Mutating a nanobody against a bacterial GIY-YIG nuclease family protein

The target is a bacterial protein of the GIY-YIG nuclease family, possibly a single domain of it. The site combines a β-strand, whose backbone is available for hydrogen bonding, with neighbouring helices that offer hydrophobic and charged side chains.

Target sequence: MKYVYFLQSLTAPNQRYIGMTEDLEARLQTHNAGGSPHTSKYRPWKVVVHFCFHDDQRAIEFERYLKSGSGHAFAKKRLW

Starting nanobody: QVQLQESGGGLVQAGGSLRVSCAASGRTSSIAVMAWFRQAPGKEREFLAAMIDRDVTAYGDSVRGRFTISRDYAKNSVDLQLDGLRPEDTAVYYCAAFRTRFFSPFAEDVDYWGQGTQVTVSS

Here is the predicted structure of the unmutated complex.
Amino acid sequence: MKYVYFLQSLTAPNQRYIGMTEDLEARLQTHNAGGSPHTSKYRPWKVVVHFCFHDDQRAIEFERYLKSGSGHAFAKKRLW
Amino acid sequence: QVQLQESGGGLVQAGGSLRVSCAASGRTSSIAVMAWFRQAPGKEREFLAAMIDRDVTAYGDSVRGRFTISRDYAKNSVDLQLDGLRPEDTAVYYCAAFRTRFFSPFAEDVDYWGQGTQVTVSS
């Protein structure tokens, strides 16, 4: 099971982050403890929505799409 | 032309569990994604979970790890298992359907709503 998740900063709500993990609770805890340089500045974070994939390849492809220009625009409009 | 009927709501003590179910009737071939929302008193409708397809589900923040969406093929329904219930989970639980495969967690994008089923969690 792979998760693609969407973070929003609680202190700076326009700061958003997209990630992928096999353990969502552990990964969120790492973000909020400052264990990731990409997210440490705007702690704490909440998971606005997450997608659960039984097929890992579909999760990888979805995350790749979301990190492209068109995928990011879609996510900002429709997901958070 | 699509009707959604929720069932399984009721009164439960804090820490308890319920299973709510949604059956679709009418032109069900027009439904691509089914989802669950809820509305607590004085609040806006809040996204809970969506069954996007057999392989992919989505969940909102407030119910992460406590609620599970599934399809019951024997009943031909989309169910939401509500575990670890708290008094703040007291709400009307709504089945929702989207005609397109593009899911949205926003209530204004929903195409069809059910009438809702009341879930009440006592302390």

All structures and effects on binding described here are computer predictions, not measurements. Each variant is built from and compared with the template, meaning the best design so far.

At the start, the nanobody's CDR2 and adjoining framework run along target strand residues V47 to F53, while CDR3 meets target helix residues F74, R78 and L79.

The first variant is Y59→F + F103→I + S104→I + P105→D. Binder Y59 pairs its backbone with target H50 and rests against H50 and C52. In CDR3, F103 touches target F51 and L79, S104 grazes R78, and P105 lies against L79. The result is a large predicted loss. No reliable pose emerges, and the mutations cannot be judged separately.

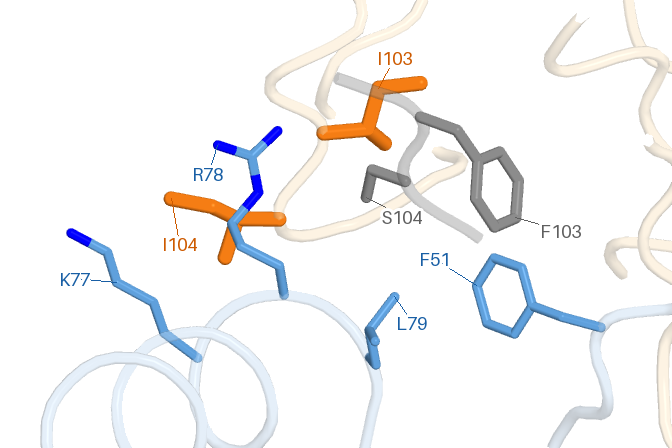
F103→I and S104→I are overlaid on the template's pose, with old side chains gray, new ones orange, and target F51, K77, R78 and L79 blue. The close-ups each come from a single predicted structure, whose polar contacts are dashed; some don't hold up in repeat predictions, and the text doesn't count them.

V56→D changes a CDR2 valine that sits against target F53. The predicted effect is strongly negative. The complex cannot be modelled with confidence, plausibly because a carboxylate is costly to strip of water beside an aromatic surface.

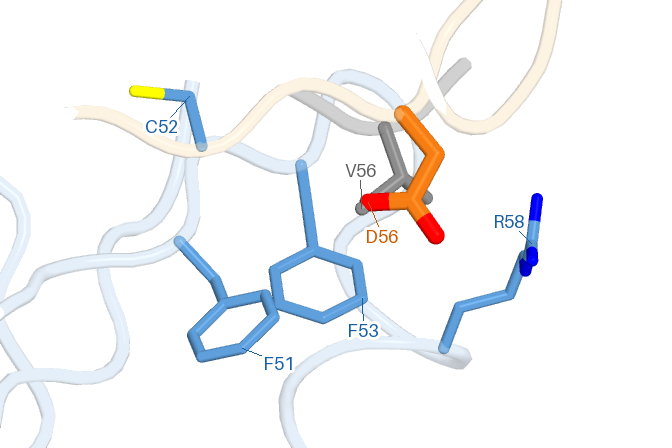
V56→D is overlaid on the template's pose near target F51, F53 and R58.

F106→H replaces a CDR3 ring that leans on target R78. This variant outperforms the template in silico and takes its place. Histidine keeps the same contact, so the reason is unclear, though a smaller, polar ring may suit the charged neighbour better.

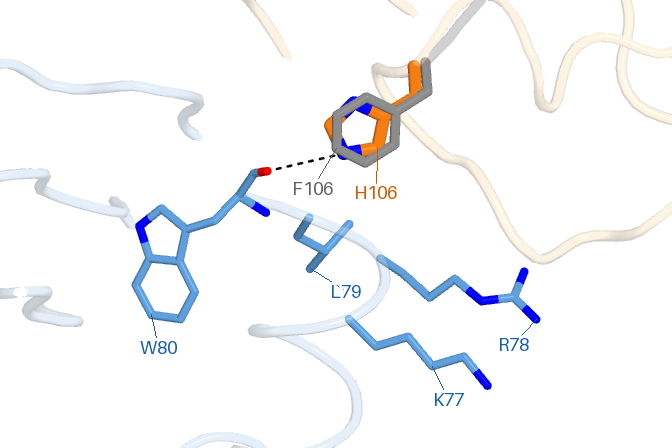
F106→H is shown with target K77, R78, L79 and W80.

V56→M lengthens the side chain facing target F53. The prediction is essentially unchanged, and valine stays. Methionine also reaches target F51 and F62, so this aromatic patch seems to accept a flexible hydrophobic chain without rewarding the extra contact.

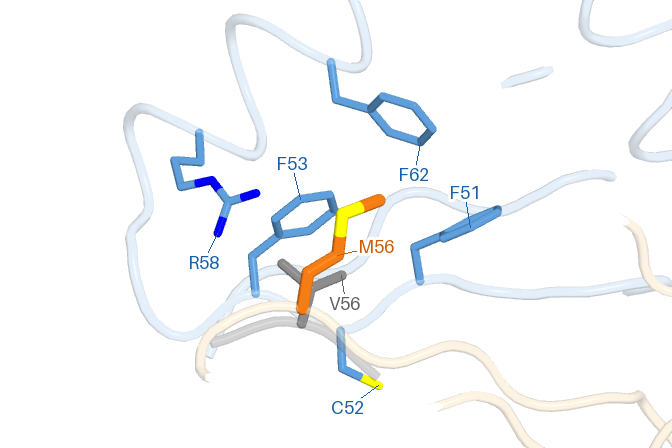
V56→M is shown with target F51, F53 and F62.

D53→S + D55→A + F102→S + F103→M alters both contacting loops. Binder D53 and D55 form salt bridges with target R58, and the latter also hydrogen bonds to the backbone of target H54 and D55. Binder F102 touches target F74, while F103 touches F51 and L79. The variant underperforms badly in silico. It has no dependable pose, perhaps because it gives up charge pairing and aromatic packing together.

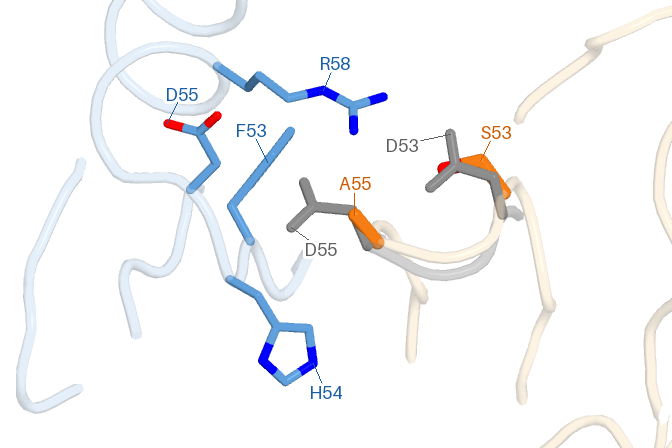
Binder D53→S and D55→A are shown with target H54, D55 and R58.

A58→S adds a hydroxyl to a CDR2 alanine lying against target F51. A large predicted loss follows. No trustworthy pose is available, but the methyl probably occupies a snug, nonpolar spot where a hydroxyl would lack a partner.

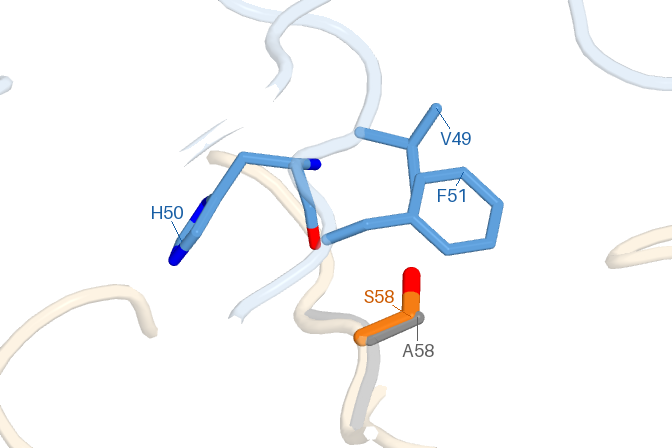
A58→S is overlaid on the template's pose beside target V49, H50 and F51.

F103→L exchanges the ring touching target F51 and L79 for a branched aliphatic chain. The predicted effect is sharply negative. With no convincing pose to inspect, the inference is only that hydrophobicity alone is insufficient here, and that shape or loop conformation may matter.

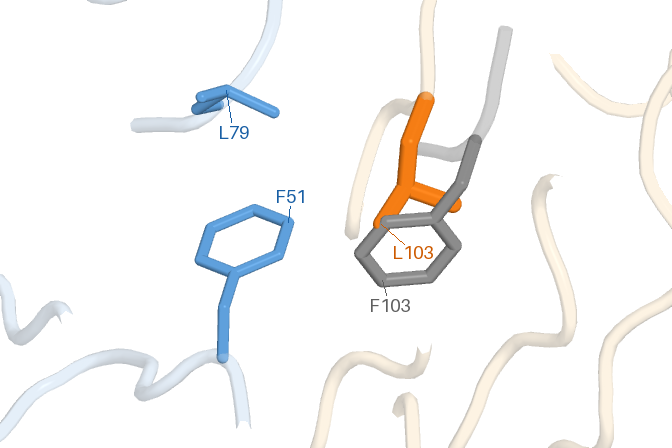
F103→L is shown with target F51 and L79.

Next comes V56→Y + S104→W + P105→E + H106→Q. In the template, V56 touches target F53, S104 hydrogen bonds to the backbone of target R78, and P105 and H106 meet target L79 and R78 respectively. The predicted loss is again large. The model finds no reliable placement, and either the added bulk or the new charge could be responsible.

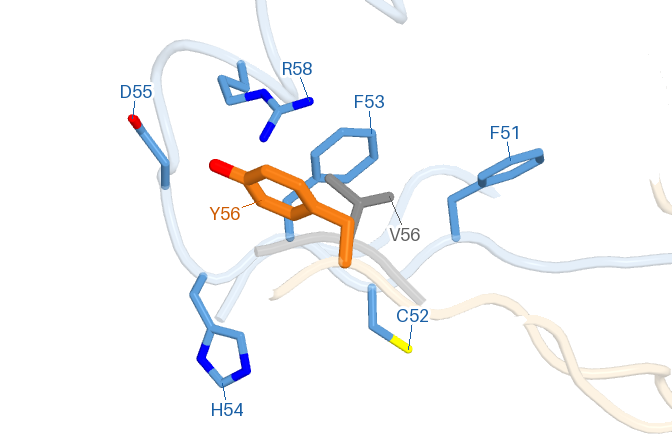
V56→Y is overlaid on the template's pose near target F51, F53 and R58.

Y59→R replaces the CDR2 tyrosine that lies over target H50 and C52. The predicted effect is neutral, and tyrosine is retained. Arginine keeps the backbone bond and packing with H50 but leaves C52, and binder D61 loses its backbone bond to target V48. The ring therefore seems dispensable.

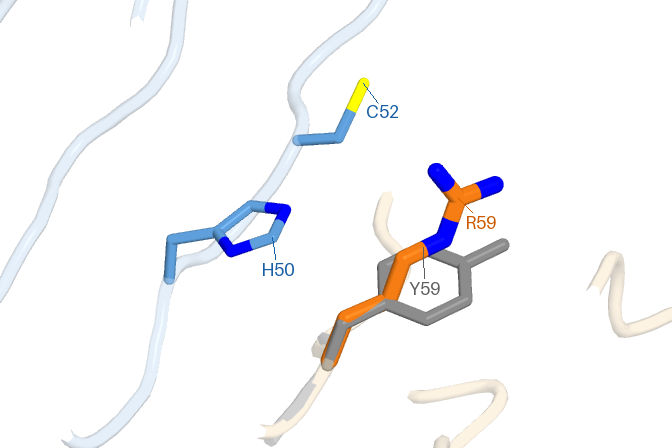
Y59→R is shown with target H50 and C52.

P105→T changes the CDR3 proline resting on target L79. It brings a predicted gain and joins H106 in the template. Threonine still touches L79, pairs its backbone with target R78, and hydrogen bonds to the backbones of both. Nearby, binder F102 gains a backbone hydrogen bond to R78, S104 settles against R78, and H106 bonds to the backbone of target K77. Proline has neither a backbone NH nor a hydroxyl, so supplying these donors probably helps the loop engage the end of the helix.

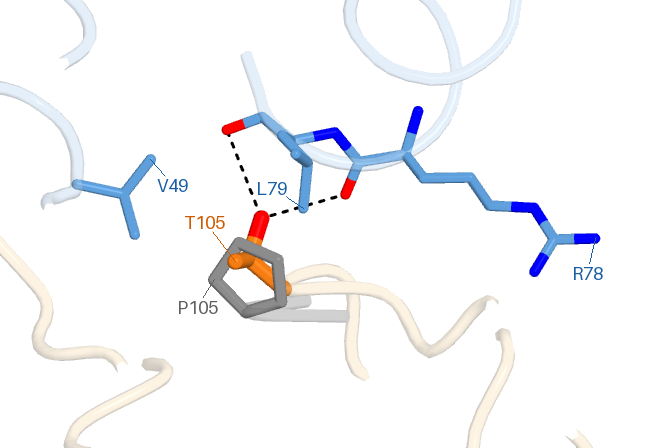
P105→T is shown with target V49, R78 and L79.

V56→M + T57→S + F103→P + T105→R spans CDR2 and CDR3. Beforehand, V56 touches target F53, T57 pairs its backbone with target C52, F103 meets target F51 and L79, and T105 bonds to target R78 and L79. The predicted effect is positive, and all four mutations enter the template.

M56 now spreads over target F51, F53 and F62, S57 keeps the backbone pairing, and P103 only brushes the helix. R105 retains the backbone pairing with target R78, lies along V48, V49 and L79, and bonds to the backbones of L79 and W80. Binder H106 loses its bond to target K77. The wider reach of M56 and R105 may offset the missing F103 ring, but no single mutation can take the credit.

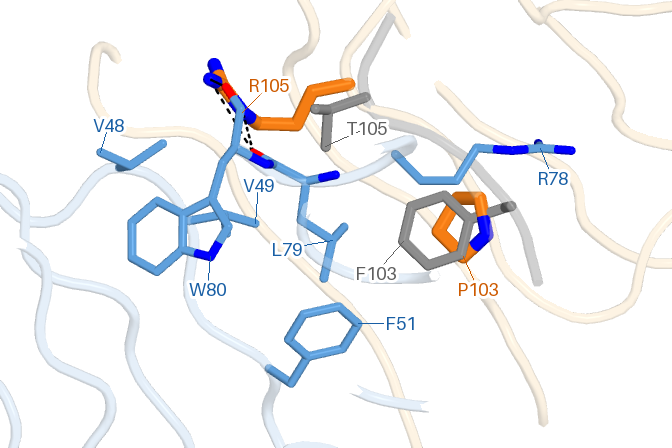
T105→R and F103→P are shown with target V48, V49, F51, R78, L79 and W80.

Y59→D puts an acid where tyrosine covers target H50 and C52. The variant underperforms in silico. Aspartate keeps the backbone pairing and adds a hydrogen bond to H50, and binder D109 gains a salt bridge with target R78. The C52 contact disappears, as does that of binder R64 with target V47. Since arginine also leaves C52 without penalty, the negative charge may be the problem, though the contacts do not settle this.

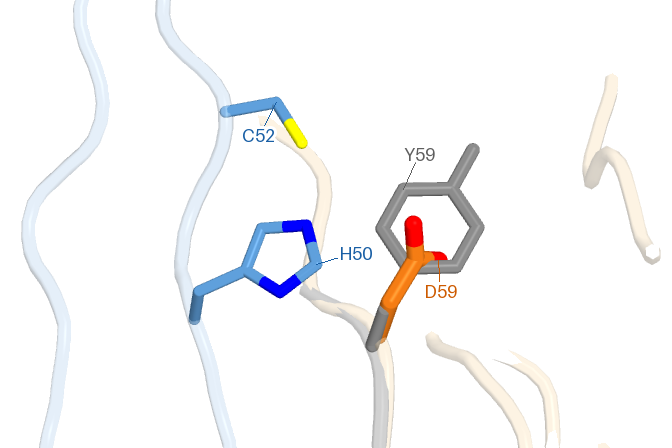
Y59→D is shown with target H50 and C52.

S104→G removes a side chain that touches target R78 and bonds to its backbone. There is no clear predicted gain or loss, so serine remains. Glycine hardly reaches R78, but binder D109 now rests against it, possibly compensating.

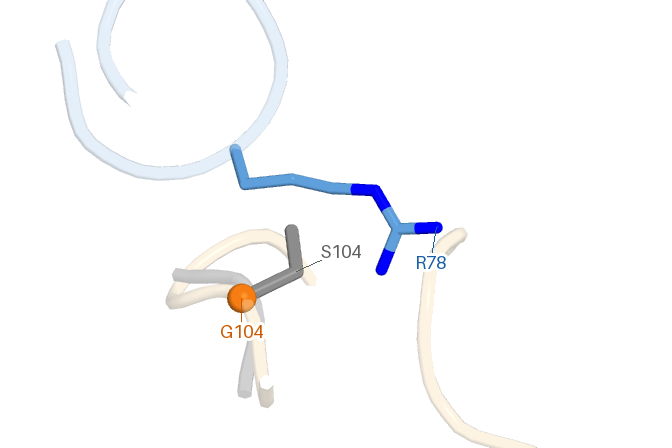
S104→G is shown with target R78.

D55→N neutralizes a binder residue that pairs its backbone with target H54 and forms a salt bridge with target R58. The variant performs about level with the template in silico and is not adopted. Asparagine loses the bridge, keeps the backbone bond and leans on H54. The remaining bridge from binder D53 may be enough.

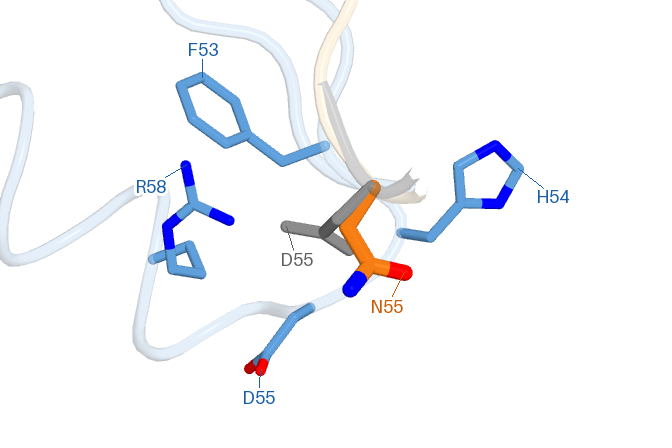
Binder D55→N is shown with target F53, H54, D55 and R58.

R105→Y replaces the arginine that stretches across target V48, V49 and L79 and bonds to the backbone from R78 to W80. The predicted loss is large. Tyrosine touches target F51 and L79 but makes none of those bonds, while binder S104 loses its bond to R78 and H106 its packing there. A rigid ring probably displaces the loop from the helix end.

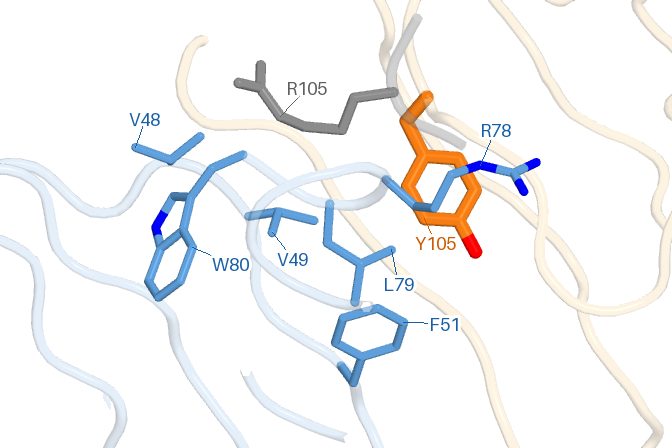
R105→Y is shown with target V48, V49, F51, R78, L79 and W80.

Y59→T shortens the residue over target H50 and C52. The prediction barely moves, and the template stands. Threonine holds the backbone bond and packing with H50, again suggesting that these matter more than the ring.

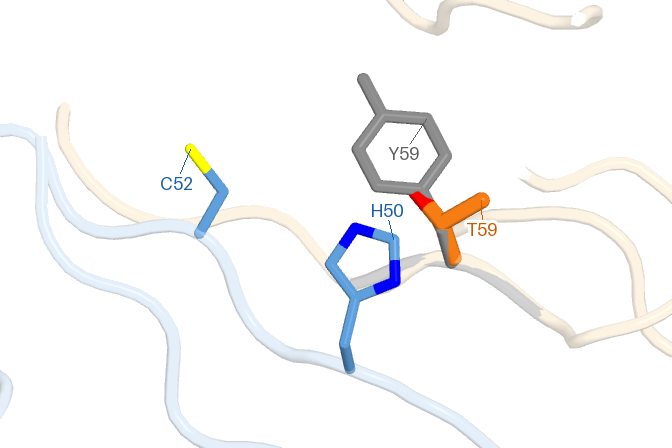
Y59→T is shown with target H50 and C52.

S30→L + D53→N + R105→I + D109→L involves all three CDRs. Binder S30 has no lasting contact, D53 forms a salt bridge with target R58, R105 links the target's strand and helix end, and D109 skims target K77 and R78. The predicted effect is negative. Neither L30 nor N53 holds a contact. I105 keeps target V49, L79 and the backbone pairing with R78, but loses V48 and the side-chain hydrogen bonds. The lost polar interactions may outweigh the new packing of L109 against target R78 and a new bond from H106 to the backbone of target W80.

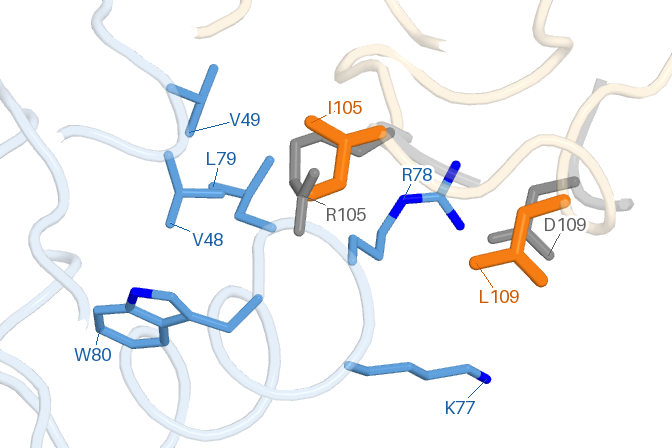
R105→I and D109→L are shown with target V48, V49 and K77 to W80.

F102→V shrinks a CDR3 residue lying against target F62 and F74. The predicted effect is about neutral, and phenylalanine is kept. Valine holds F74 and trades F62 for packing and a backbone hydrogen bond with target R78, while binder R105 loses touch with target V49. These changes may roughly cancel.

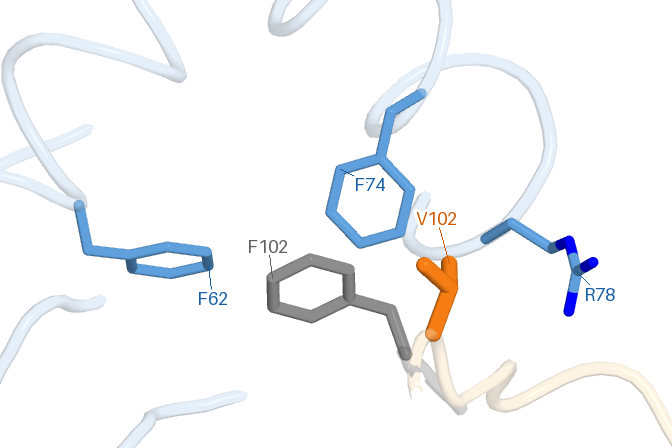
F102→V is shown with target F62, F74 and R78.

The best design carries V56→M + T57→S + F103→P + P105→R + F106→H. It far outperforms the starting nanobody in silico, and its interface is modelled with confidence.

Final nanobody: QVQLQESGGGLVQAGGSLRVSCAASGRTSSIAVMAWFRQAPGKEREFLAAMIDRDMSAYGDSVRGRFTISRDYAKNSVDLQLDGLRPEDTAVYYCAAFRTRFPSRHAEDVDYWGQGTQVTVSS

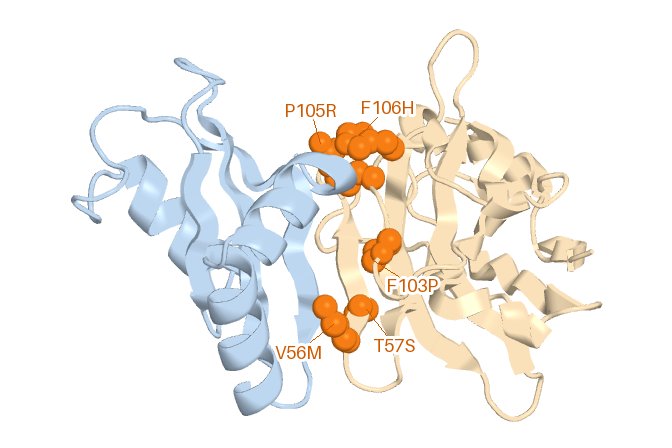
The final complex is shown with the target pale blue, the binder pale orange, and side chains that differ from the start as orange spheres.

Against this target, the predictions favor a binder whose backbone at positions 55, 57, 59 and 61 pairs with target H54, C52, H50 and V48. Beside that pairing, they favor nonpolar side chains facing target F51 and F53, with valine or methionine at 56 and alanine at 58. The best design also keeps I52 against target F51, acidic partners for target R58, and framework R64 paired with target E25, although the charge at binder position 55 appears optional.

In CDR3, the predictions favor histidine at 106 and a hydrogen bond donor at 105, either threonine or, alongside its accompanying mutations, arginine, to engage the target backbone around R78 to W80. Binder positions 59, 102 and 104 tolerate some smaller residues. The changes to avoid are aspartate at 56 or 59, serine at 58, tyrosine at 105 and a lone swap of phenylalanine for leucine at 103.